Engineer: This site mixes acidic side chains with histidines and aromatic rings, so a binder has to accommodate charge and greasy surface side by side. The target is a PRC-barrel domain-containing protein from Bacillaceae, and the binder is a 71-residue minibinder.

Target sequence: MGDYIVNQAGAKIYRDINKHQLLNIPVLQSDEEVGVVYEVLSVGSLGLNRDHIITVKKQDQVVAYRLPNDLSGWAEHVQLFSYQGKKVFPSKVEFGNLNNENYAHIY

Starting binder: SNFLNMSKSEQLELLRYLRERLRGTPYEWDLISYYLDVAHGRATPEEMEEISRFVDQVLVIDAERRREENQ

The two are predicted to dock like this:
């Protein structure tokens, strides 16, 4: 196995989680603001430490980002739906930080 | 089932309260999503009914957890 594999969505996935950039999530001043919306193709686990990778589509590219660890519960929640055969992705997902906590909201 | 009769402010306060009570459970993430949909005015009448049923369910779950915590 080389330094990376290409997942089904077309993103490079490295064995070293730290080679993935952290997903950029804006800090919001109120719940009236809307966070950043990504077109998410998949959410997956990497390793044994509750590390998660999110694969997003950017216009011409498919890019995998490291998900912040406080969203591991969310990642596990959505992965359970996929295990149950529910088609959750592709979907638009809003990410934001309110009151020092990250959130994720599937459209 | 009283959810639909609440004001928007009361609905948001209840959803926020339940999210804090059920933090660390899978229900937390649904409560956050419903909160945002209500706060941004994006909830359809169908989703509002869904939220009402979900709130009734998690109120029961929270009450059961409280009884267990007191034993």
């Amino acid at each position: 196995m080389g330094d990376y594999i290409v997942n089904q969505a077309g993103a490079k996935i490295y064995r070293d989680i730290n080679k993935h950039q952290l997903l950029n999530i804006p800090v919001l001043q109120s719940d009236e603001e809307v966070g950043v919306v990504y077109e998410v193709l998949s959410v997956g686990s990497l390793g044994l430490n509750r590390d998660h990778i999110i694969t997003v589509k950017k216009q011409d590219q498919v890019v995998a980002y490291r998900l912040p660890n406080d969203l591991s519960g969310w990642a596990e929640h959505v992965q359970l739906f996929s295990y149950q055969g529910k088609k959750v992705f592709p979907s638009k997902v809003e990410f934001g930080n309110l009151n020092n906590e990250n959130y994720a909201h599937i459209y | 089932s009283n959810f639909l009769n609440m004001s928007k402010s009361e609905q948001l306060e209840l959803l926020r309260y339940l999210r804090e009570r059920l933090r660390g459970t899978p229900y937390e993430w649904d409560l956050i999503s419903y909160y945002l949909d209500v706060a941004h005015g994006r909830a359809t009448p169908e989703e509002m009914e869904e939220i009402s049923r979900f709130v009734d369910q998690v109120l029961v779950i929270d009450a059961e957890r409280r009884r267990e915590e007191n034993q």

Analyst: Every structure and binding outcome here is computed, not measured. Each mutant is compared with the template, meaning the best design so far.

Engineer: Does E28Y, in the binder's second helix, help or harm binding?

Analyst: It helps, in the prediction. E28 has no steady target contact, whereas Y28 hydrogen-bonds to target E101. Elsewhere, binder D30 gains a hydrogen bond to target H77, and binder R19 loses its salt bridge to E101. Removing a negative charge near an acidic target may also contribute. This mutant becomes the template.

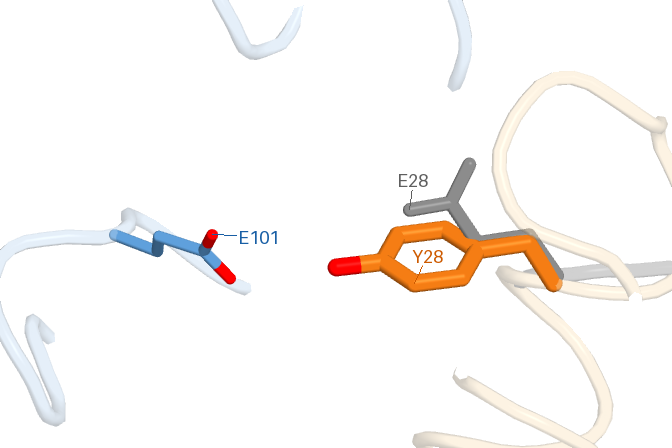
E28Y near target E101, with the old side chain gray, the new one orange and target residues blue. Only one of the repeated predictions is pictured each time, with dashes for its possible hydrogen bonds; the text counts only contacts that most of the models share.

Engineer: Would R42H, in a binder loop, strengthen the grip?

Analyst: No, the predicted grip weakens. R42 forms a salt bridge with target E94, while the shorter, mostly neutral histidine finds no steady partner. We keep arginine.

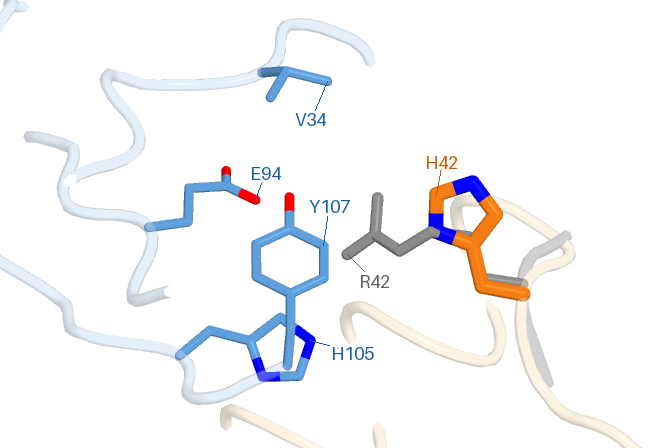
R42H with target V34, E94, H105 and Y107.

Engineer: Is L36V, in helix 2, bad news for binding?

Analyst: Yes, predicted binding suffers. L36 rests against target Y103 and H105, and with valine the complex can't be modelled confidently. Valine is shorter and less suited to helices, and either could matter. Leucine stays.

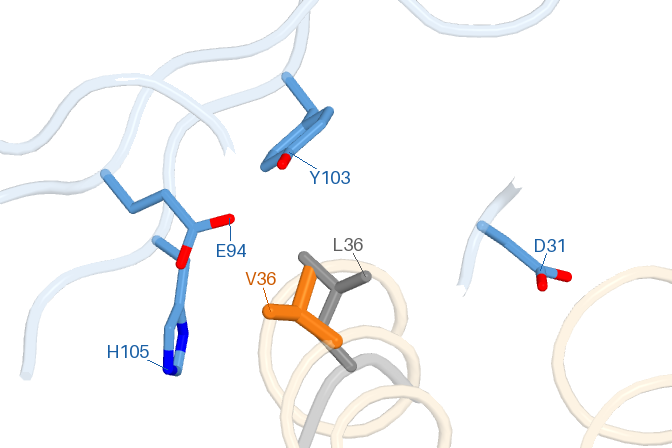
L36V with target D31, E94, Y103 and H105.

Engineer: Is binding impaired by L36F?

Analyst: No, it's predicted to be preserved. Phenylalanine keeps the contacts with target Y103 and H105 and also reaches D31 and L98, while binder Y28 loses its bond to E101. There seems to be room for a larger hydrophobe, but no net benefit, so the template stands.

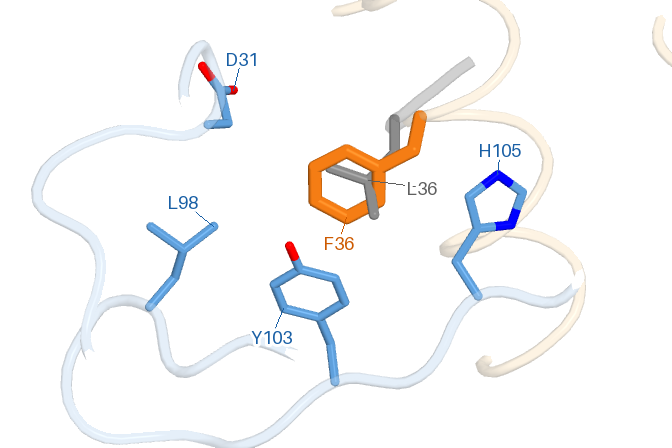
L36F with target D31, L98, Y103 and H105.

Engineer: Is the effect of R42Q on affinity positive, negative or null?

Analyst: Negative, as computed. The loop's salt bridge to target E94 gives way to a glancing contact with Y107, and binder Y28's bond to E101 goes too. Together with the histidine result, this suggests the position benefits from a long, positive side chain. R42 stays.

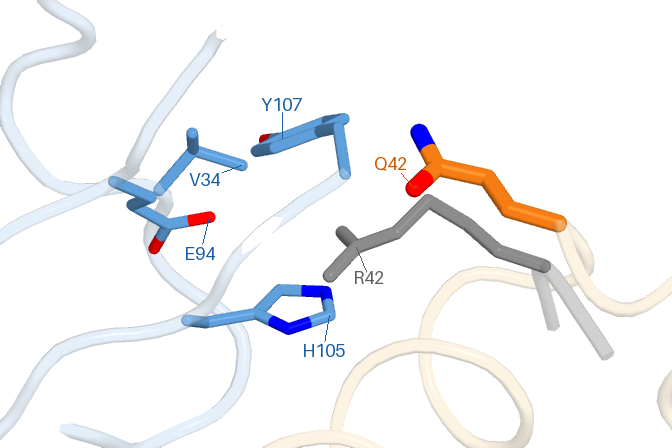
R42Q with target V34, E94, H105 and Y107.

Engineer: Should I expect P26A, early in helix 2, to leave binding intact or change it?

Analyst: Expect a change for the worse. Proline and alanine both just graze target H77, so the contacts don't explain it. We keep proline.

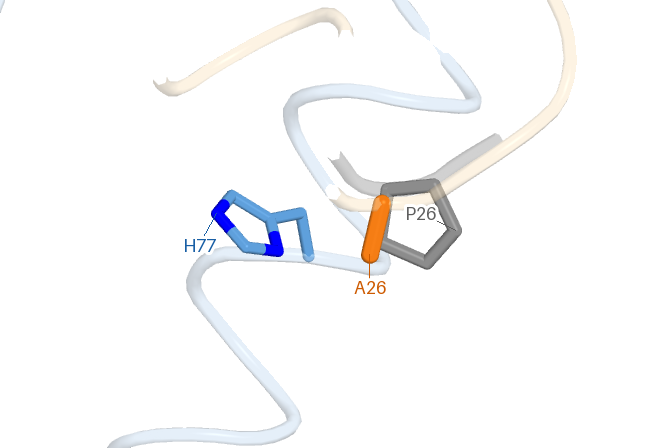
P26A beside target H77.

Engineer: Does D30Y, also in helix 2, help or harm?

Analyst: It harms predicted binding badly. D30 hydrogen-bonds to target H77, and the tyrosine mutant has no reliable docked structure. A bulky ring probably can't stand in for that short, polar link. D30 stays.

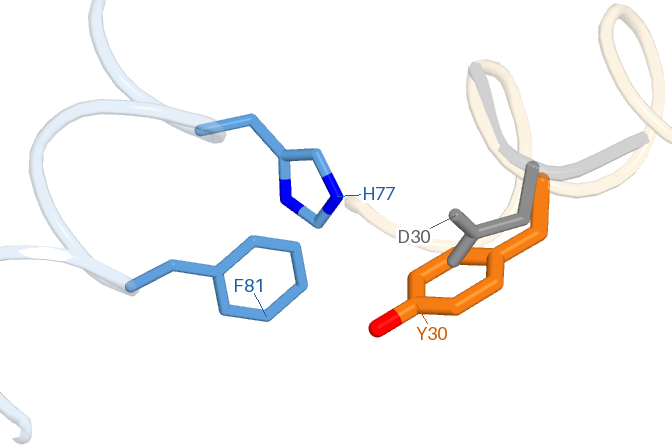
D30Y with target H77 and F81.

Engineer: Would D37K, further along that helix, strengthen the grip?

Analyst: Yes, it strengthens modelled binding. D37 hydrogen-bonds to target H105, whereas lysine lies against that residue. Binder R42 gains a hydrogen bond to target Y107, and binder Y28 loses its bond to E101. The charge reversal plausibly suits this acidic surface, although K37 forms no salt bridge. This is the new template.

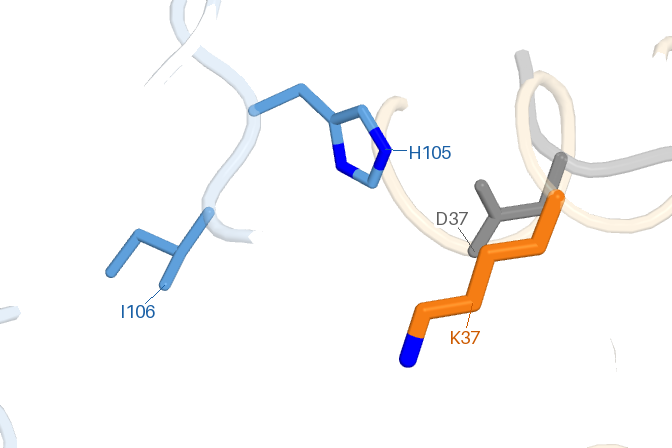
D37K with target H105 and I106.

Engineer: Is P26L bad news?

Analyst: Yes, binding is expected to suffer. Leucine brushes target L80 as well as H77, yet the extra reach doesn't pay. Since alanine also falls short, I infer that proline's constrained backbone helps shape the start of the helix. It stays.

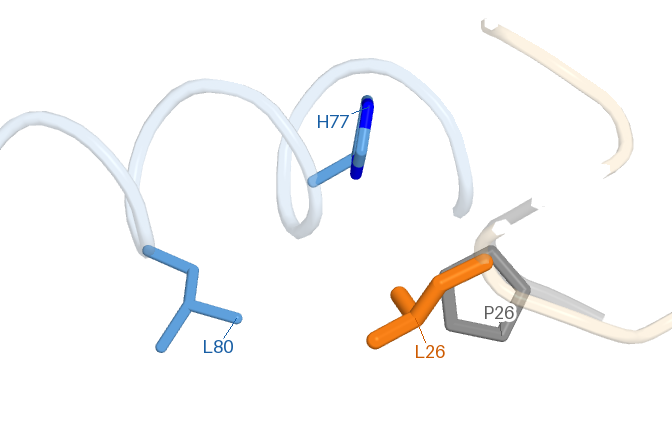
P26L with target H77 and L80.

Engineer: Is binding impaired by R23Q, in the loop before helix 2?

Analyst: Yes, severely, in the prediction. R23 forms a salt bridge with target E101, and with neutral glutamine the binder's placement becomes uncertain. That charge pair likely anchors the loop, so we keep R23.

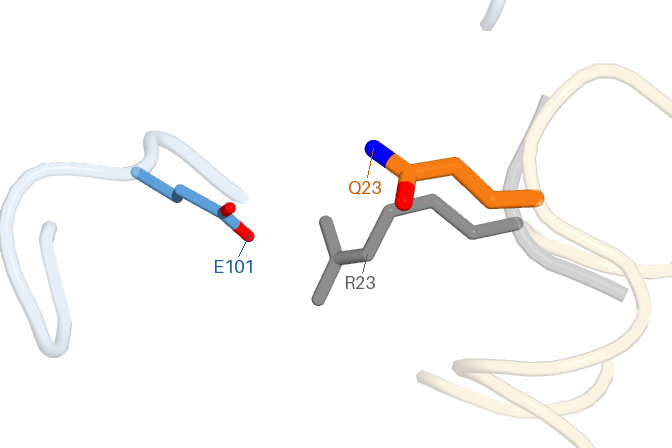
R23Q near target E101.

Engineer: Is the effect of W29S, in helix 2, positive, negative or null?

Analyst: Strongly negative, as computed. W29 nestles against target L71, G73, W74 and H77. The serine mutant yields no trustworthy complex, presumably because so small a side chain leaves that patch uncovered. The template is unchanged.

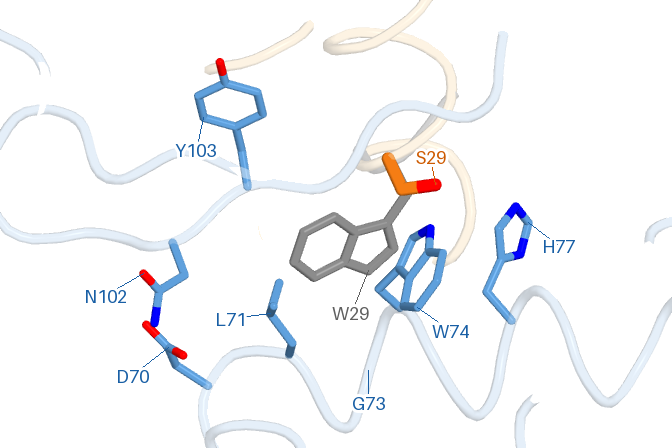
W29S laid onto the template's pose, with target residues including L71, G73, W74 and H77.

Engineer: Should I expect Y35R, on the same helix, to leave binding intact or change it?

Analyst: Expect a large change for the worse. Y35 both hydrogen-bonds to target D31 and lies against it, while arginine makes a salt bridge there. That pairing looks attractive, but apparently can't replace the ring's fit. Tyrosine stays.

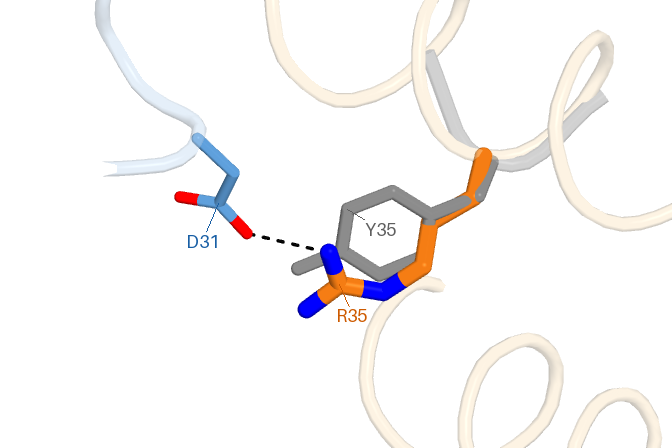
Y35R beside target D31.

Engineer: Does W29L help or harm?

Analyst: It does great harm to predicted binding. As with serine, no dependable pose emerges. Hydrophobicity alone seems insufficient, and the patch around target W74 probably needs tryptophan's broad, flat ring. W29 stays.

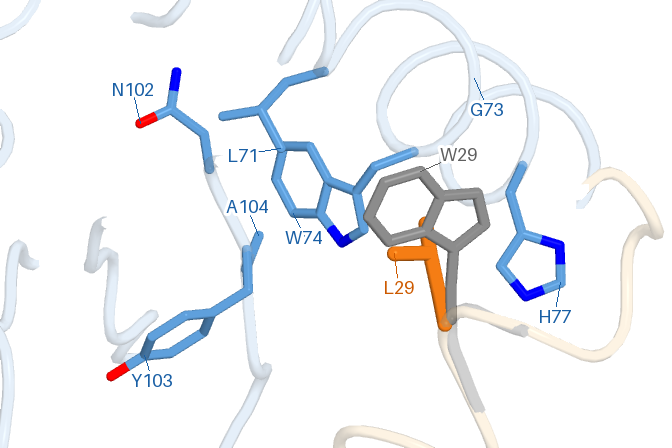
W29L laid onto the template's pose, with target residues including L71, G73, W74 and H77.

Engineer: Would H40R, late in helix 2, strengthen the grip?

Analyst: Yes, the predicted grip tightens. H40 hydrogen-bonds to the backbone of target D31. Arginine keeps that bond, adds another to the E33 backbone, leans on V34 and forms a salt bridge with E94. Its length and charge seem well matched to this acidic stretch. Binder P26 also settles against target H77, while binder R42 loses its bond to Y107. This becomes the template.

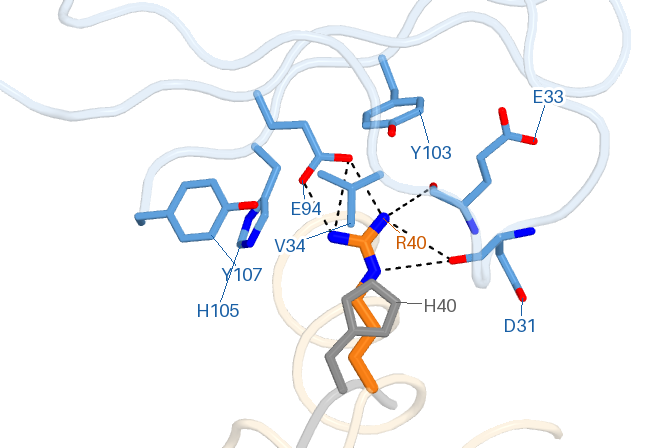
H40R with target residues including D31, E33, V34 and E94.

Engineer: Is S33A, in the middle of that helix, bad news?

Analyst: Yes, predicted binding suffers heavily. S33 touches target H105 and hydrogen-bonds to it, but alanine keeps only the touch. Binder P26 also loses its close fit to H77. The hydroxyl likely helps hold the helix in position, so serine stays.

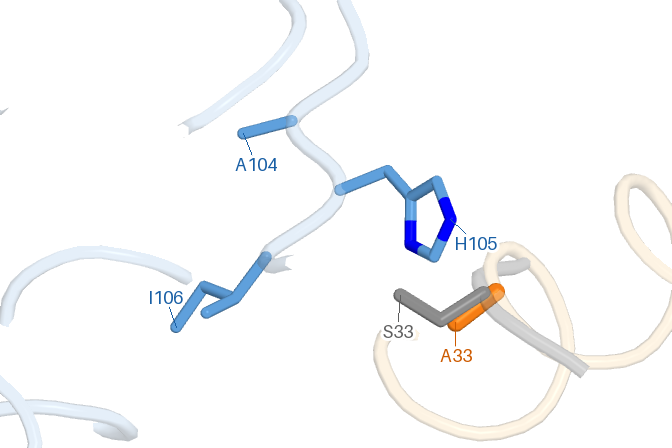
S33A with target A104, H105 and I106.

Engineer: Is binding impaired by A39K, in helix 2?

Analyst: Not at all; it's predicted to be enhanced. A39 has no steady contact, while lysine lies along target D31 and forms salt bridges with D31 and E32. Binder R40 gives up its backbone bonds to D31 and E33 and its contact with V34, but the new charge pairs appear to outweigh that. We keep the substitution.

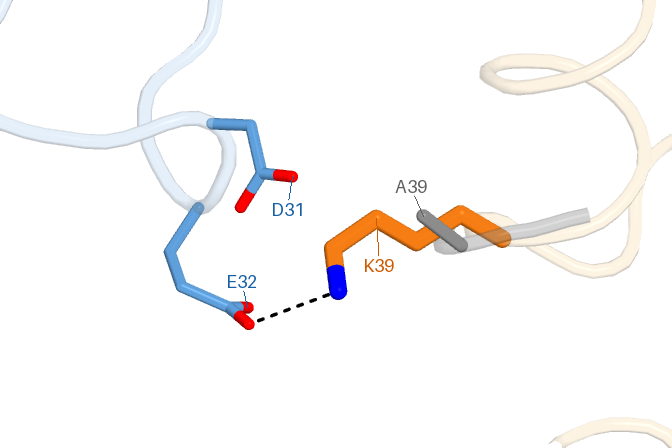
A39K with target D31 and E32.

Engineer: Which design comes out best overall?

Analyst: The one combining E28Y, D37K, H40R and A39K. Its predicted binding is far better than the starting design's, and its interface is modelled confidently.

Final binder: SNFLNMSKSEQLELLRYLRERLRGTPYYWDLISYYLKVKRGRATPEEMEEISRFVDQVLVIDAERRREENQ

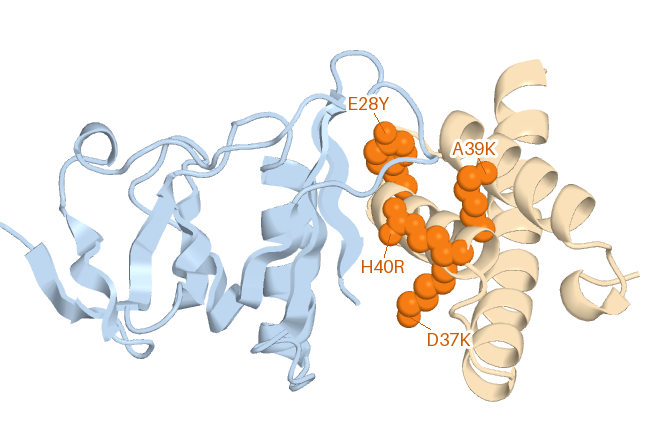
The final complex, with the target pale blue, the binder pale orange and the side chains that differ from the start as orange spheres.

Engineer: So what does this target want from a binder?

Analyst: The predictions favor an interface carried mainly by helix 2, with close packing flanked by positive charge. For packing, they favor binder W29 against the patch around target W74, leucine or phenylalanine at 36 against Y103 and H105, and proline at 26 beside H77. Binder I32 also meets Y103, though it is untested. The favored hydrogen bonds run from binder D30 to target H77, S33 to H105, and Y35 to D31.

For charge, they favor binder R23 facing target E101, K39 facing D31 and E32, and R40 facing E94, with K37 alongside H105. Binder Y28 and R42 are preferred over the alternatives tried, although neither has a steady contact in the final model.

Avoid shrinking binder positions 29 or 36, replacing P26, removing the charge at 23 or 42, putting a bulky ring at 30, or dropping the hydroxyl at 33. Nor should you add positive charge indiscriminately: arginine at 35 gains a salt bridge, yet is predicted to bind far worse than tyrosine.